# Fitting a minibinder to the helix and loops of ribosomal protein bS20

The site poses a problem of mixed chemistry. One helix presents small alanines and a methionine right beside a cluster of positively charged arginines, while nearby loops combine nonpolar side chains with polar groups. A binder has to cover the greasy surface without stranding the charges and hydrogen-bonding groups around it.

The target is small ribosomal subunit protein bS20 from Candidatus Peregrinibacteria, and the binder is a helical miniprotein of 90 residues. Nothing is measured in a lab: the structures are predicted, and each effect is judged by the model's score for the interface.

Target sequence: MPITSSATKAMRQAAVRRVRRQPVKTTMKTMIRKITLAAKEGKAAEVQKLLPLAYKAIDMAAKKNLIHWKNAARKKAGVAKLAVVKK

Starting binder: SILDFVEYFTGLVEDEVEVLEELVAGGAPPREVRKQIEIVRIMIVGFGQYLRMVRRMFGSSKKLERIMRRLRRARRRWLRAKRRFERLMQ

Backbone model:
């Protein structure tokens, strides 16, 4: 039996959104993963270099409405903690 | 192939579930969250019916079972996010 007309419309609209949103989503997830892994490996200099890139990617995701602004703030706070220099 | 096609659509459902999870976690306006809950529900119900039809017509395979498992997992994620939102609205 065929998919309902409402489900078909939702799927088509989701496909359009995926094309538009996927590169921004991928960049954000990649930057967060990179800075998180660098922190786990103790690469403090790399973490410092990645922080502005992670911030930019998170902000772009919020700008494109992939994530809510408050969630973006939490994600930025999370990556900022990784960049805290231990003395 | 039909399995590649249904795998692609499963990915779309997973993407929209992730959007819902982000909206709830971020404290998005209730109207926006409710709209996303309904959009994902429509996709899961309609696509689930389609997958069961494909299984009836063409039989099961390892790939189809993986796809169906992905959809079941997406449904559980959707339900969890919906329930979290409902508790916040109490």
């Amino acid at each position: 039996m065929p998919i309902t007309s409402s489900a078909t419309k939702a799927m088509r609209q989701a496909a359009v959104r995926r094309v538009r949103r996927q590169p921004v989503k991928t960049t954000m997830k990649t930057m967060i993963r990179k800075i998180t892994l660098a922190a786990k490996e103790g690469k403090a200099a790399e973490v410092q270099k990645l922080l502005p890139l992670a911030y930019k990617a998170i902000d772009m995701a919020a700008k494109k409405n992939l994530i809510h602004w408050k969630n973006a703030a939490r994600k930025k706070a999370g990556v900022a903690k990784l960049a805290v220099v231990k003395k | 192939s039909i399995l590649d096609f249904v795998e692609y659509f499963t990915g779309l459902v997973e993407d929209e579930v992730e959007v819902l999870e982000e909206l709830v976690a971020g404290g998005a306006p209730p109207r926006e969250v409710r709209k996303q809950i309904e959009i994902v529900r429509i996709m899961i119900v309609g696509f689930g019916q389609y997958l069961r039809m494909v299984r009836r017509m063409f039989g099961s395979s390892k790939k189809l079972e993986r796809i169906m498992r992905r959809l079941r997992r997406a449904r559980r994620r959707w339900l969890r996010a919906k329930r979290r939102f409902e508790r916040l609205m109490q």

In the starting model, binder helix 1 lays Phe9 and Leu12 against the target helix around Met11. Its acidic residues Asp15, Glu16 and Glu18 pair with target Arg18, Arg17 and Lys25, respectively. Binder helix 2 covers the target from Ser6 to Ala14 with Ile42, Met43 and Phe47, and reaches the target's N-terminus with Tyr50 and Met53. Each step below is compared with the parent sequence, meaning the best design up to that point.

## The target loop around Ile67

Step 1 is E22N, in binder helix 1, and predicted affinity increases sharply. The glutamate only rests against target Ile67. The asparagine keeps that contact, adds one with target Asn65, and hydrogen-bonds to the backbone of target Asn65 and His68. Elsewhere, binder Glu16 gains a salt bridge to target Arg21, and the backbone of binder Ala25 bonds to target Trp69. A neutral amide can both donate and accept hydrogen bonds, which probably suits the exposed backbone of a loop. E22N enters the parent sequence.

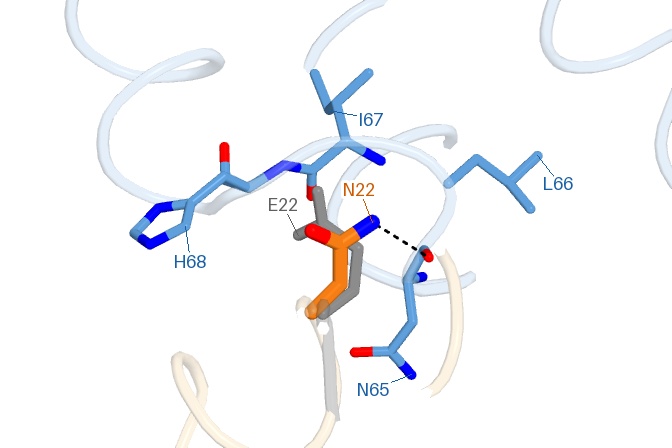
E22N beside target Asn65, Leu66, Ile67 and His68, with the old binder laid onto the new pose, the old side chain in gray, the new one in orange and target residues in blue. The close-ups each come from a single predicted structure, whose polar contacts are dashed; the text follows the consensus of the predictions, so the two can differ.

Step 2, N22D, comes out behind in the prediction. Aspartate keeps the bond to the backbone of target His68 and picks up bonds to target Asn71, but loses the one to the Asn65 backbone. Binder Leu23 also leaves target Asn65, and binder Ala25 trades its contacts with target His68 and Trp69 for a backbone bond to Arg74. Like glutamate, aspartate is charged and has no side-chain donor, which may be why both trail the amide. Asn22 stays.

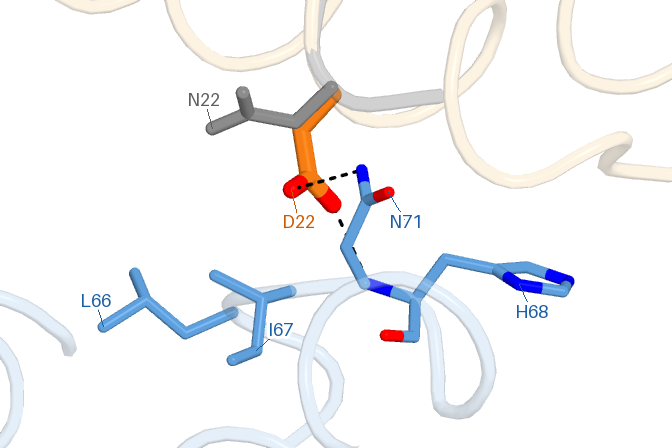
N22D with target Leu66, Ile67, His68 and Asn71, the old binder superimposed on the new pose.

## The target helix and nearby Asn65

Step 3 makes I39F in binder helix 2, and the predicted effect is positive. Isoleucine only grazes target Ala10 and Arg17, whereas phenylalanine lies across Ala10, Gln13, Ala14 and Arg17. Binder Gln36 also gains a hydrogen bond to target Arg17. Alanines leave low spots on a helix surface, and the ring appears to fill space that the shorter side chain cannot reach. The edit is carried forward.

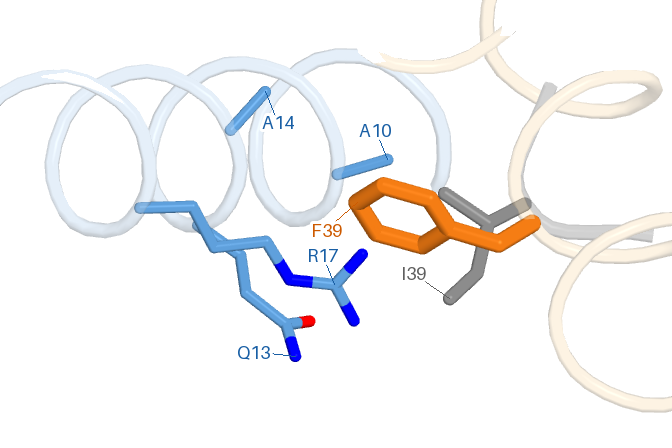
I39F with target Ala10, Gln13, Ala14 and Arg17.

With L12I in binder helix 1, step 4 is inferior by the score. Both isomers contact target Ala14, Ala15 and Arg18, but the backbone of neighbouring binder Gly11 loses its hydrogen bond to Arg18. Isoleucine branches closer to the main chain, and that may disturb the local fit even at equal size. The parent sequence keeps Leu12.

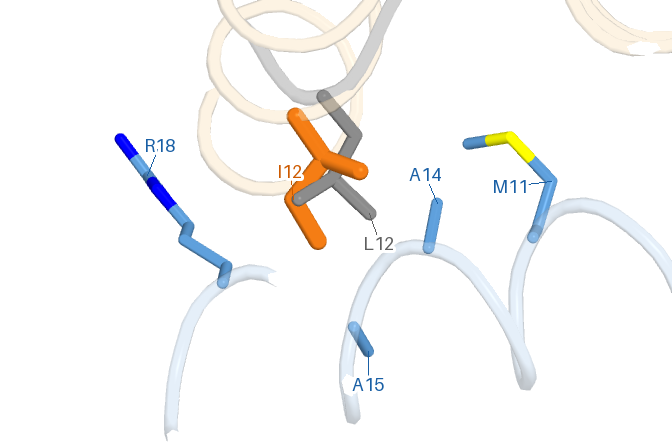
L12I with target Met11, Ala14, Ala15 and Arg18.

Step 5, L23M in binder helix 1, comes out ahead in the prediction. Leucine and methionine both sit against target Asn65, so the contacts do not explain the gain. Possibly the flexible, unbranched chain settles more easily against the loop. Met23 joins the parent sequence.

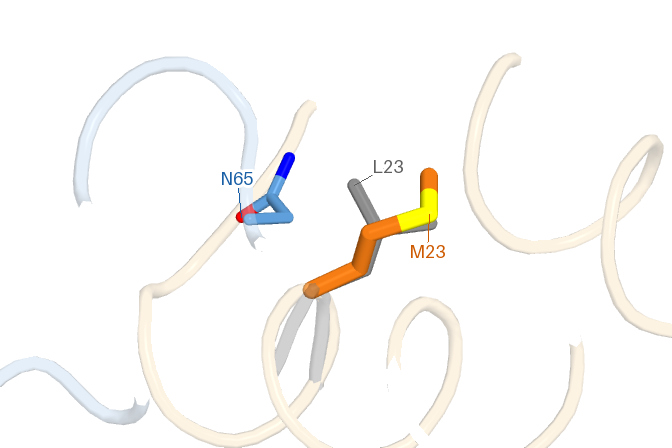
L23M next to target Asn65.

Step 6 introduces E16Y in binder helix 1, and predicted affinity decreases steeply. The glutamate forms salt bridges with target Arg17 and Arg21. Tyrosine lies against target Ala14 and Arg17 and bonds to the Ala14 backbone, but replaces neither charge pair. Binder Gly11, Val13 and Gln36 also lose their respective contacts with target Arg18, Met11 and Arg17. The negative charge probably organizes this arginine-rich patch in a way a bulky neutral ring cannot. Glu16 is retained.

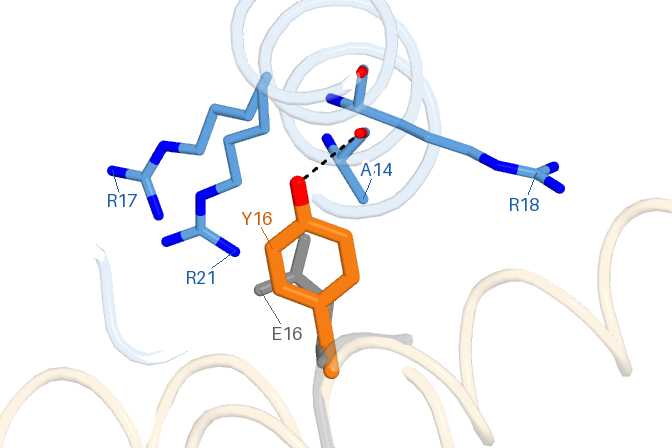
E16Y among target Ala14, Arg17, Arg18 and Arg21.

## The edges of the interface

Step 7, M57I in binder helix 2, leaves the prediction essentially unchanged. Neither side chain makes a lasting contact with the target, so the change of shape likely has little to act on. The parent sequence keeps Met57.

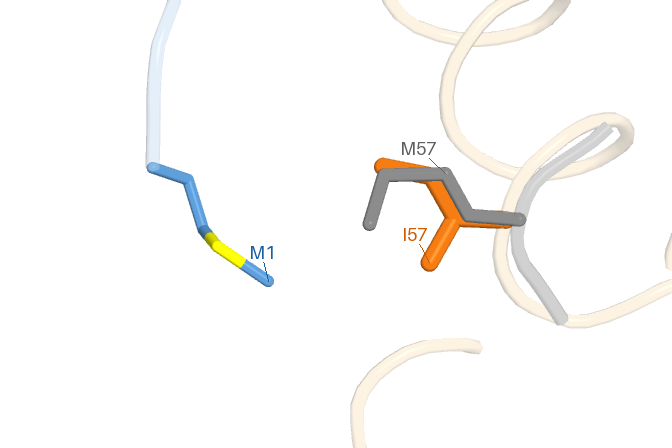
M57I, shown with target Met1.

In step 8, E18W in binder helix 1 has a negative predicted effect. In the current parent sequence, this glutamate only brushes target Asn65 and Leu66. Tryptophan leans on Leu66 and hydrogen-bonds to its backbone, so the contacts alone do not account for the result. Removing an acid near a positively charged target, or leaving a large ring partly exposed, may cost more than the new contact returns. The edit is dropped.

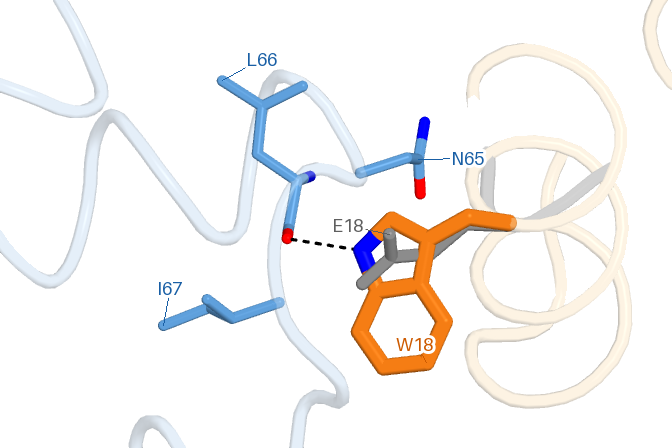
E18W with target Asn65, Leu66 and Ile67.

Step 9 is Y50I in binder helix 2, and it scores about level with the parent sequence. Either residue covers target Ile3, although binder Val13 loses touch with target Met11 in the variant. This suggests that the Ile3 contact needs neither the ring nor the hydroxyl. Tyr50 remains.

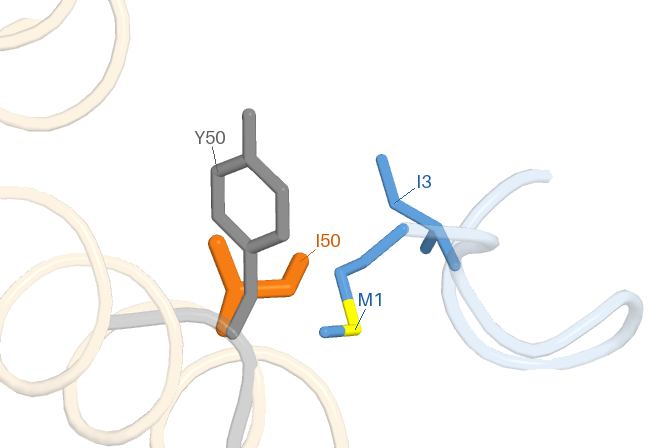
Y50I with target Met1 and Ile3.

Step 10 places I42H in the same helix, and predicted affinity holds steady. Isoleucine sits against target Ser6 and Ala7, while histidine makes only glancing contact with those residues and Ala10. Close nonpolar packing here seems to contribute little. Ile42 is kept.

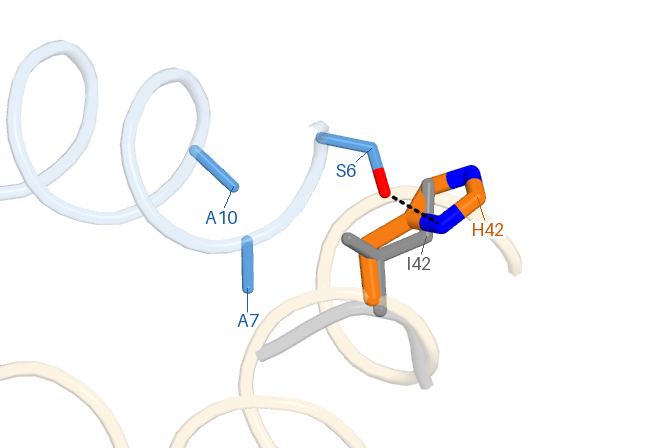
I42H with target Ser6, Ala7 and Ala10.

## Binder helix 1 along target Asn65 to Trp69

Step 11, A25L, is inferior by the score. Binder Ala25 touches target His68, and its backbone hydrogen-bonds to target Trp69. Leucine preserves the His68 contact but loses the bond. A larger side chain may hold the binder's main chain too far from the target, and the edit is not kept.

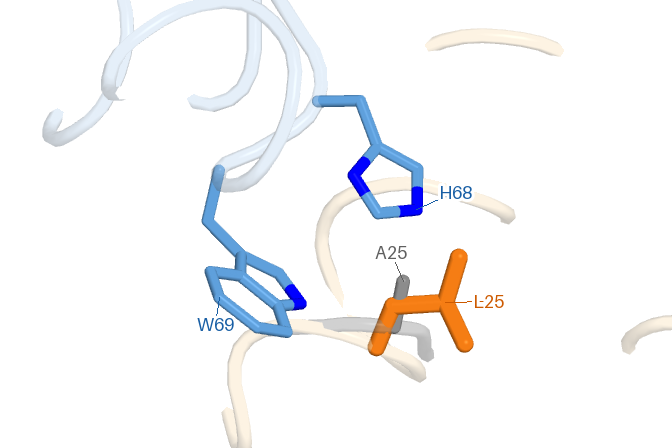
A25L beside target His68 and Trp69.

Step 12 tries A25V, which also comes out behind in the prediction. Valine likewise touches target His68 without the bond to Trp69, and the contact between binder Val13 and target Met11 disappears as well. Two differently shaped side chains lose the same bond, which points to small size as the useful property. Ala25 stays.

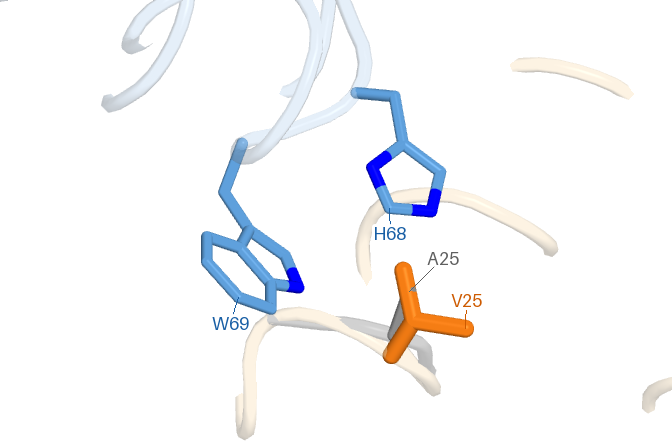
A25V beside target His68 and Trp69.

At step 13, M23R decreases predicted affinity. Arginine contacts target Asn65 as methionine does, but it brings a positive charge close to target Arg21. Repulsion is the likely cost, and an unbranched chain alone does not seem to be enough. The parent sequence is unchanged.

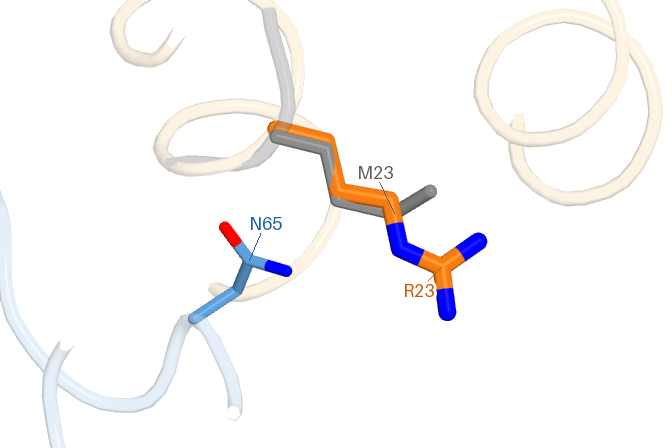
M23R next to target Asn65.

Step 14 is M23H, and the predicted effect is strongly negative. Histidine keeps the contact with target Asn65 and even adds a hydrogen bond to it, so the contacts leave the drop unexplained. Since methionine leads leucine, arginine and histidine, one reasonable reading is that binder position 23 suits a side chain that is both flexible and nonpolar. Met23 is retained.

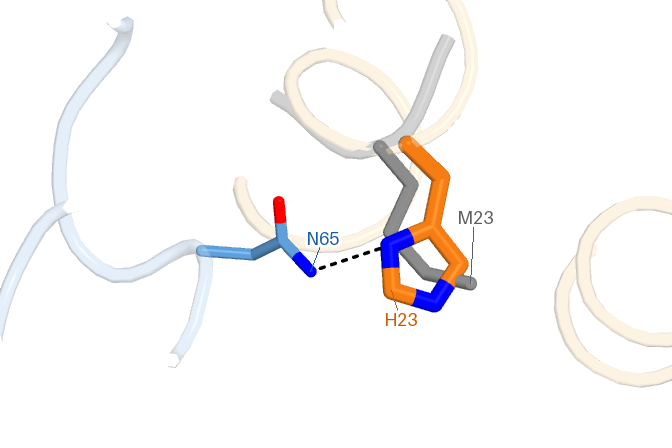
M23H next to target Asn65.

## The target's N-terminus and the helix that follows

Step 15, M53R in binder helix 2, is neutral in the prediction. Methionine lies against target Met1, while arginine gives up that contact and only skims target Ile3. The Met1 contact therefore appears dispensable, but with no gain the edit is not adopted.

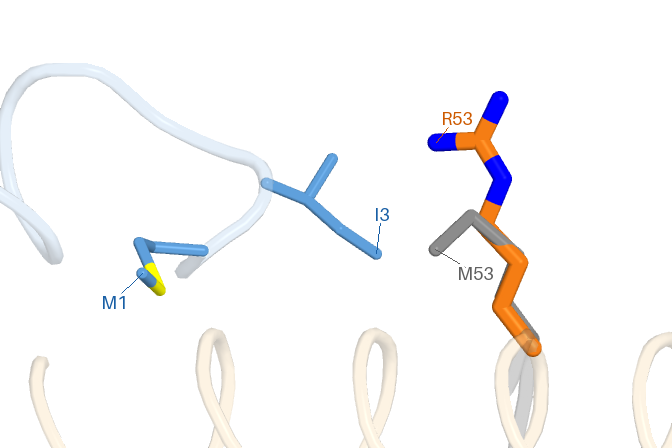
M53R with target Met1 and Ile3.

Step 16 makes V19D in binder helix 1, and the variant is far inferior by the score. Valine sits at the fringe of target Arg21, Asn65 and Leu66. Aspartate contacts Arg21 and forms a salt bridge with it, which on its own looks favourable. The loss may come from stripping water off a charge between the target's helix and loop, or from crowding binder Glu16, which already pairs with that arginine. Val19 stays.

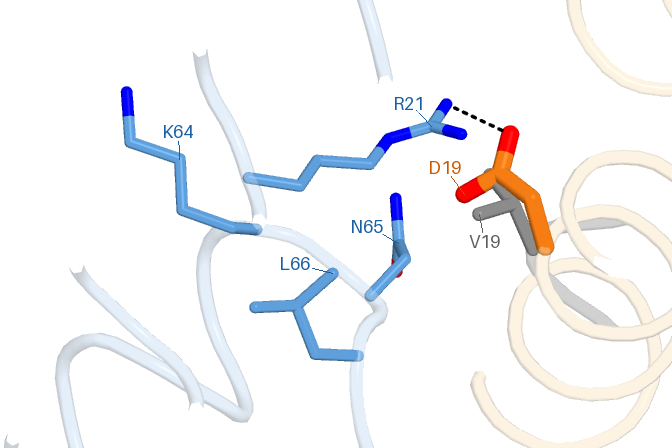
V19D with target Arg21, Lys64, Asn65 and Leu66.

In step 17, Y8W in binder helix 1 makes no appreciable difference to predicted affinity. Tyrosine scarcely reaches target Ala15 and Arg18, whereas tryptophan rests on Met11 and Ala15. Meanwhile, binder Val13 loses target Met11 and binder Met43 loses target Ala10. The gains and losses may cancel, and Tyr8 is kept.

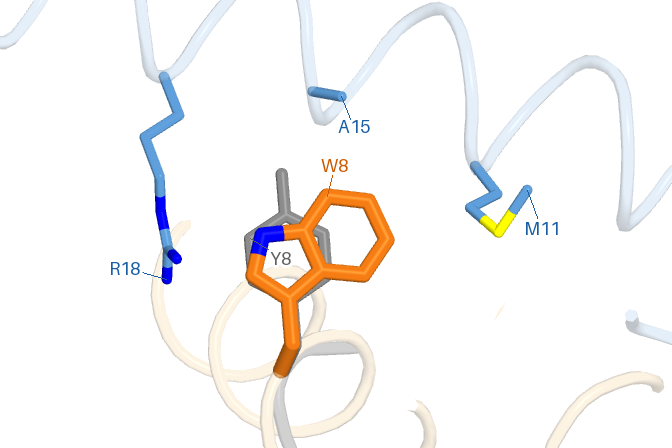
Y8W with target Met11, Ala15 and Arg18.

Step 18, M43L in binder helix 2, comes out roughly even in the prediction. Leucine covers target Ala10, Met11 and Ala14 just as methionine does, though binder Val13 and Glu16 lose their packing against target Met11 and Ala14, respectively. Either medium-sized nonpolar residue seems to serve this patch. Met43 remains.

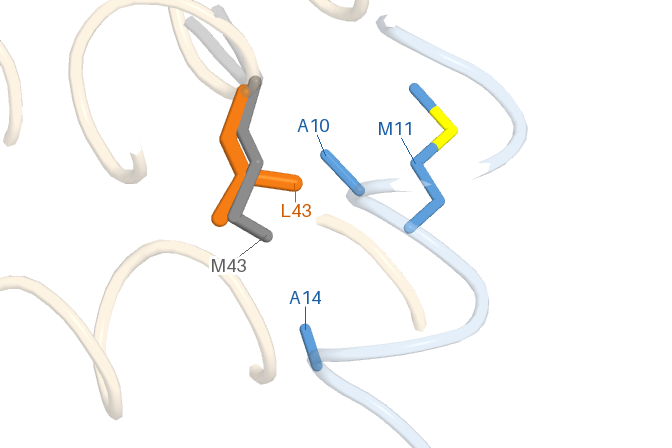
M43L with target Ala10, Met11 and Ala14.

Step 19 is M53V in binder helix 2, and the score is about the same. The shorter valine loses target Met1 and finds no stable replacement. Together with M53R, this suggests that the very end of the target chain adds little to the modelled interface. The parent sequence keeps Met53.

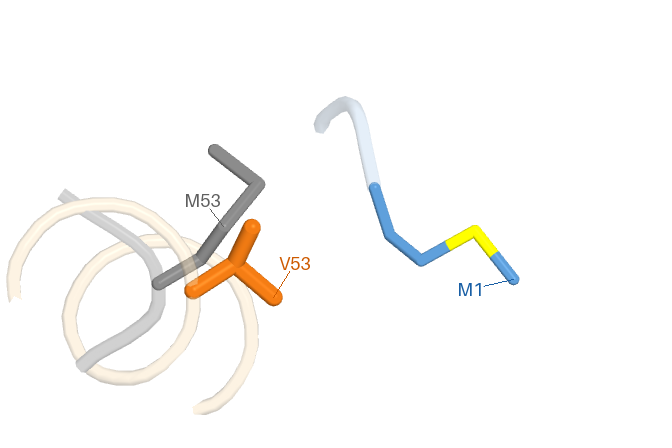
M53V, shown with target Met1.

## The interface as a whole

The best design in the series carries E22N/L23M/I39F and comes out far ahead of the starting binder in the prediction. Its interface is modelled with confidence, although whether it really binds is unknown.

Final binder: SILDFVEYFTGLVEDEVEVLENMVAGGAPPREVRKQIEFVRIMIVGFGQYLRMVRRMFGSSKKLERIMRRLRRARRRWLRAKRRFERLMQ

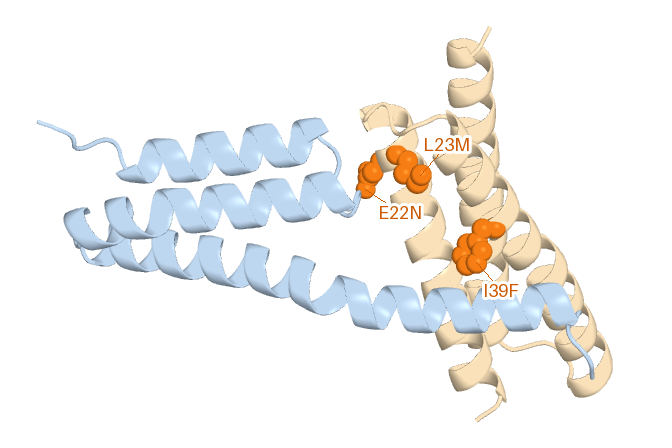
The whole final complex, with the target in pale blue, the binder in pale orange and the side chains changed by E22N/L23M/I39F as orange spheres.

On the target helix, the predictions favor nonpolar cover from Ala10 to Ala15. That means a broad ring at binder position 39, leucine over isoleucine at 12, and methionine or leucine at 43. Binder Phe9, Val13 and Phe47 also surround target Met11, though no edit tests them. The target's arginines call for well-placed acids: binder Glu16 bridges target Arg17 and Arg21, and the untested binder Asp15 pairs with target Arg18.

Along target Asn65 to Trp69, the predictions favor a neutral amide at binder position 22 to bond with the loop backbone, a flexible nonpolar methionine at 23, and a small alanine at 25 that leaves its own backbone able to reach the target. Binder positions 8, 42, 50, 53 and 57 tolerate the replacements tried.

The predictions advise against an acid at binder position 19 or 22, arginine or histidine at 23, added bulk at 25, and an aromatic ring in place of the glutamate at 16 or 18. An extra hydrogen bond or salt bridge is not enough to justify an edit on this target, since E18W, M23H and V19D each add one and each lowers predicted affinity.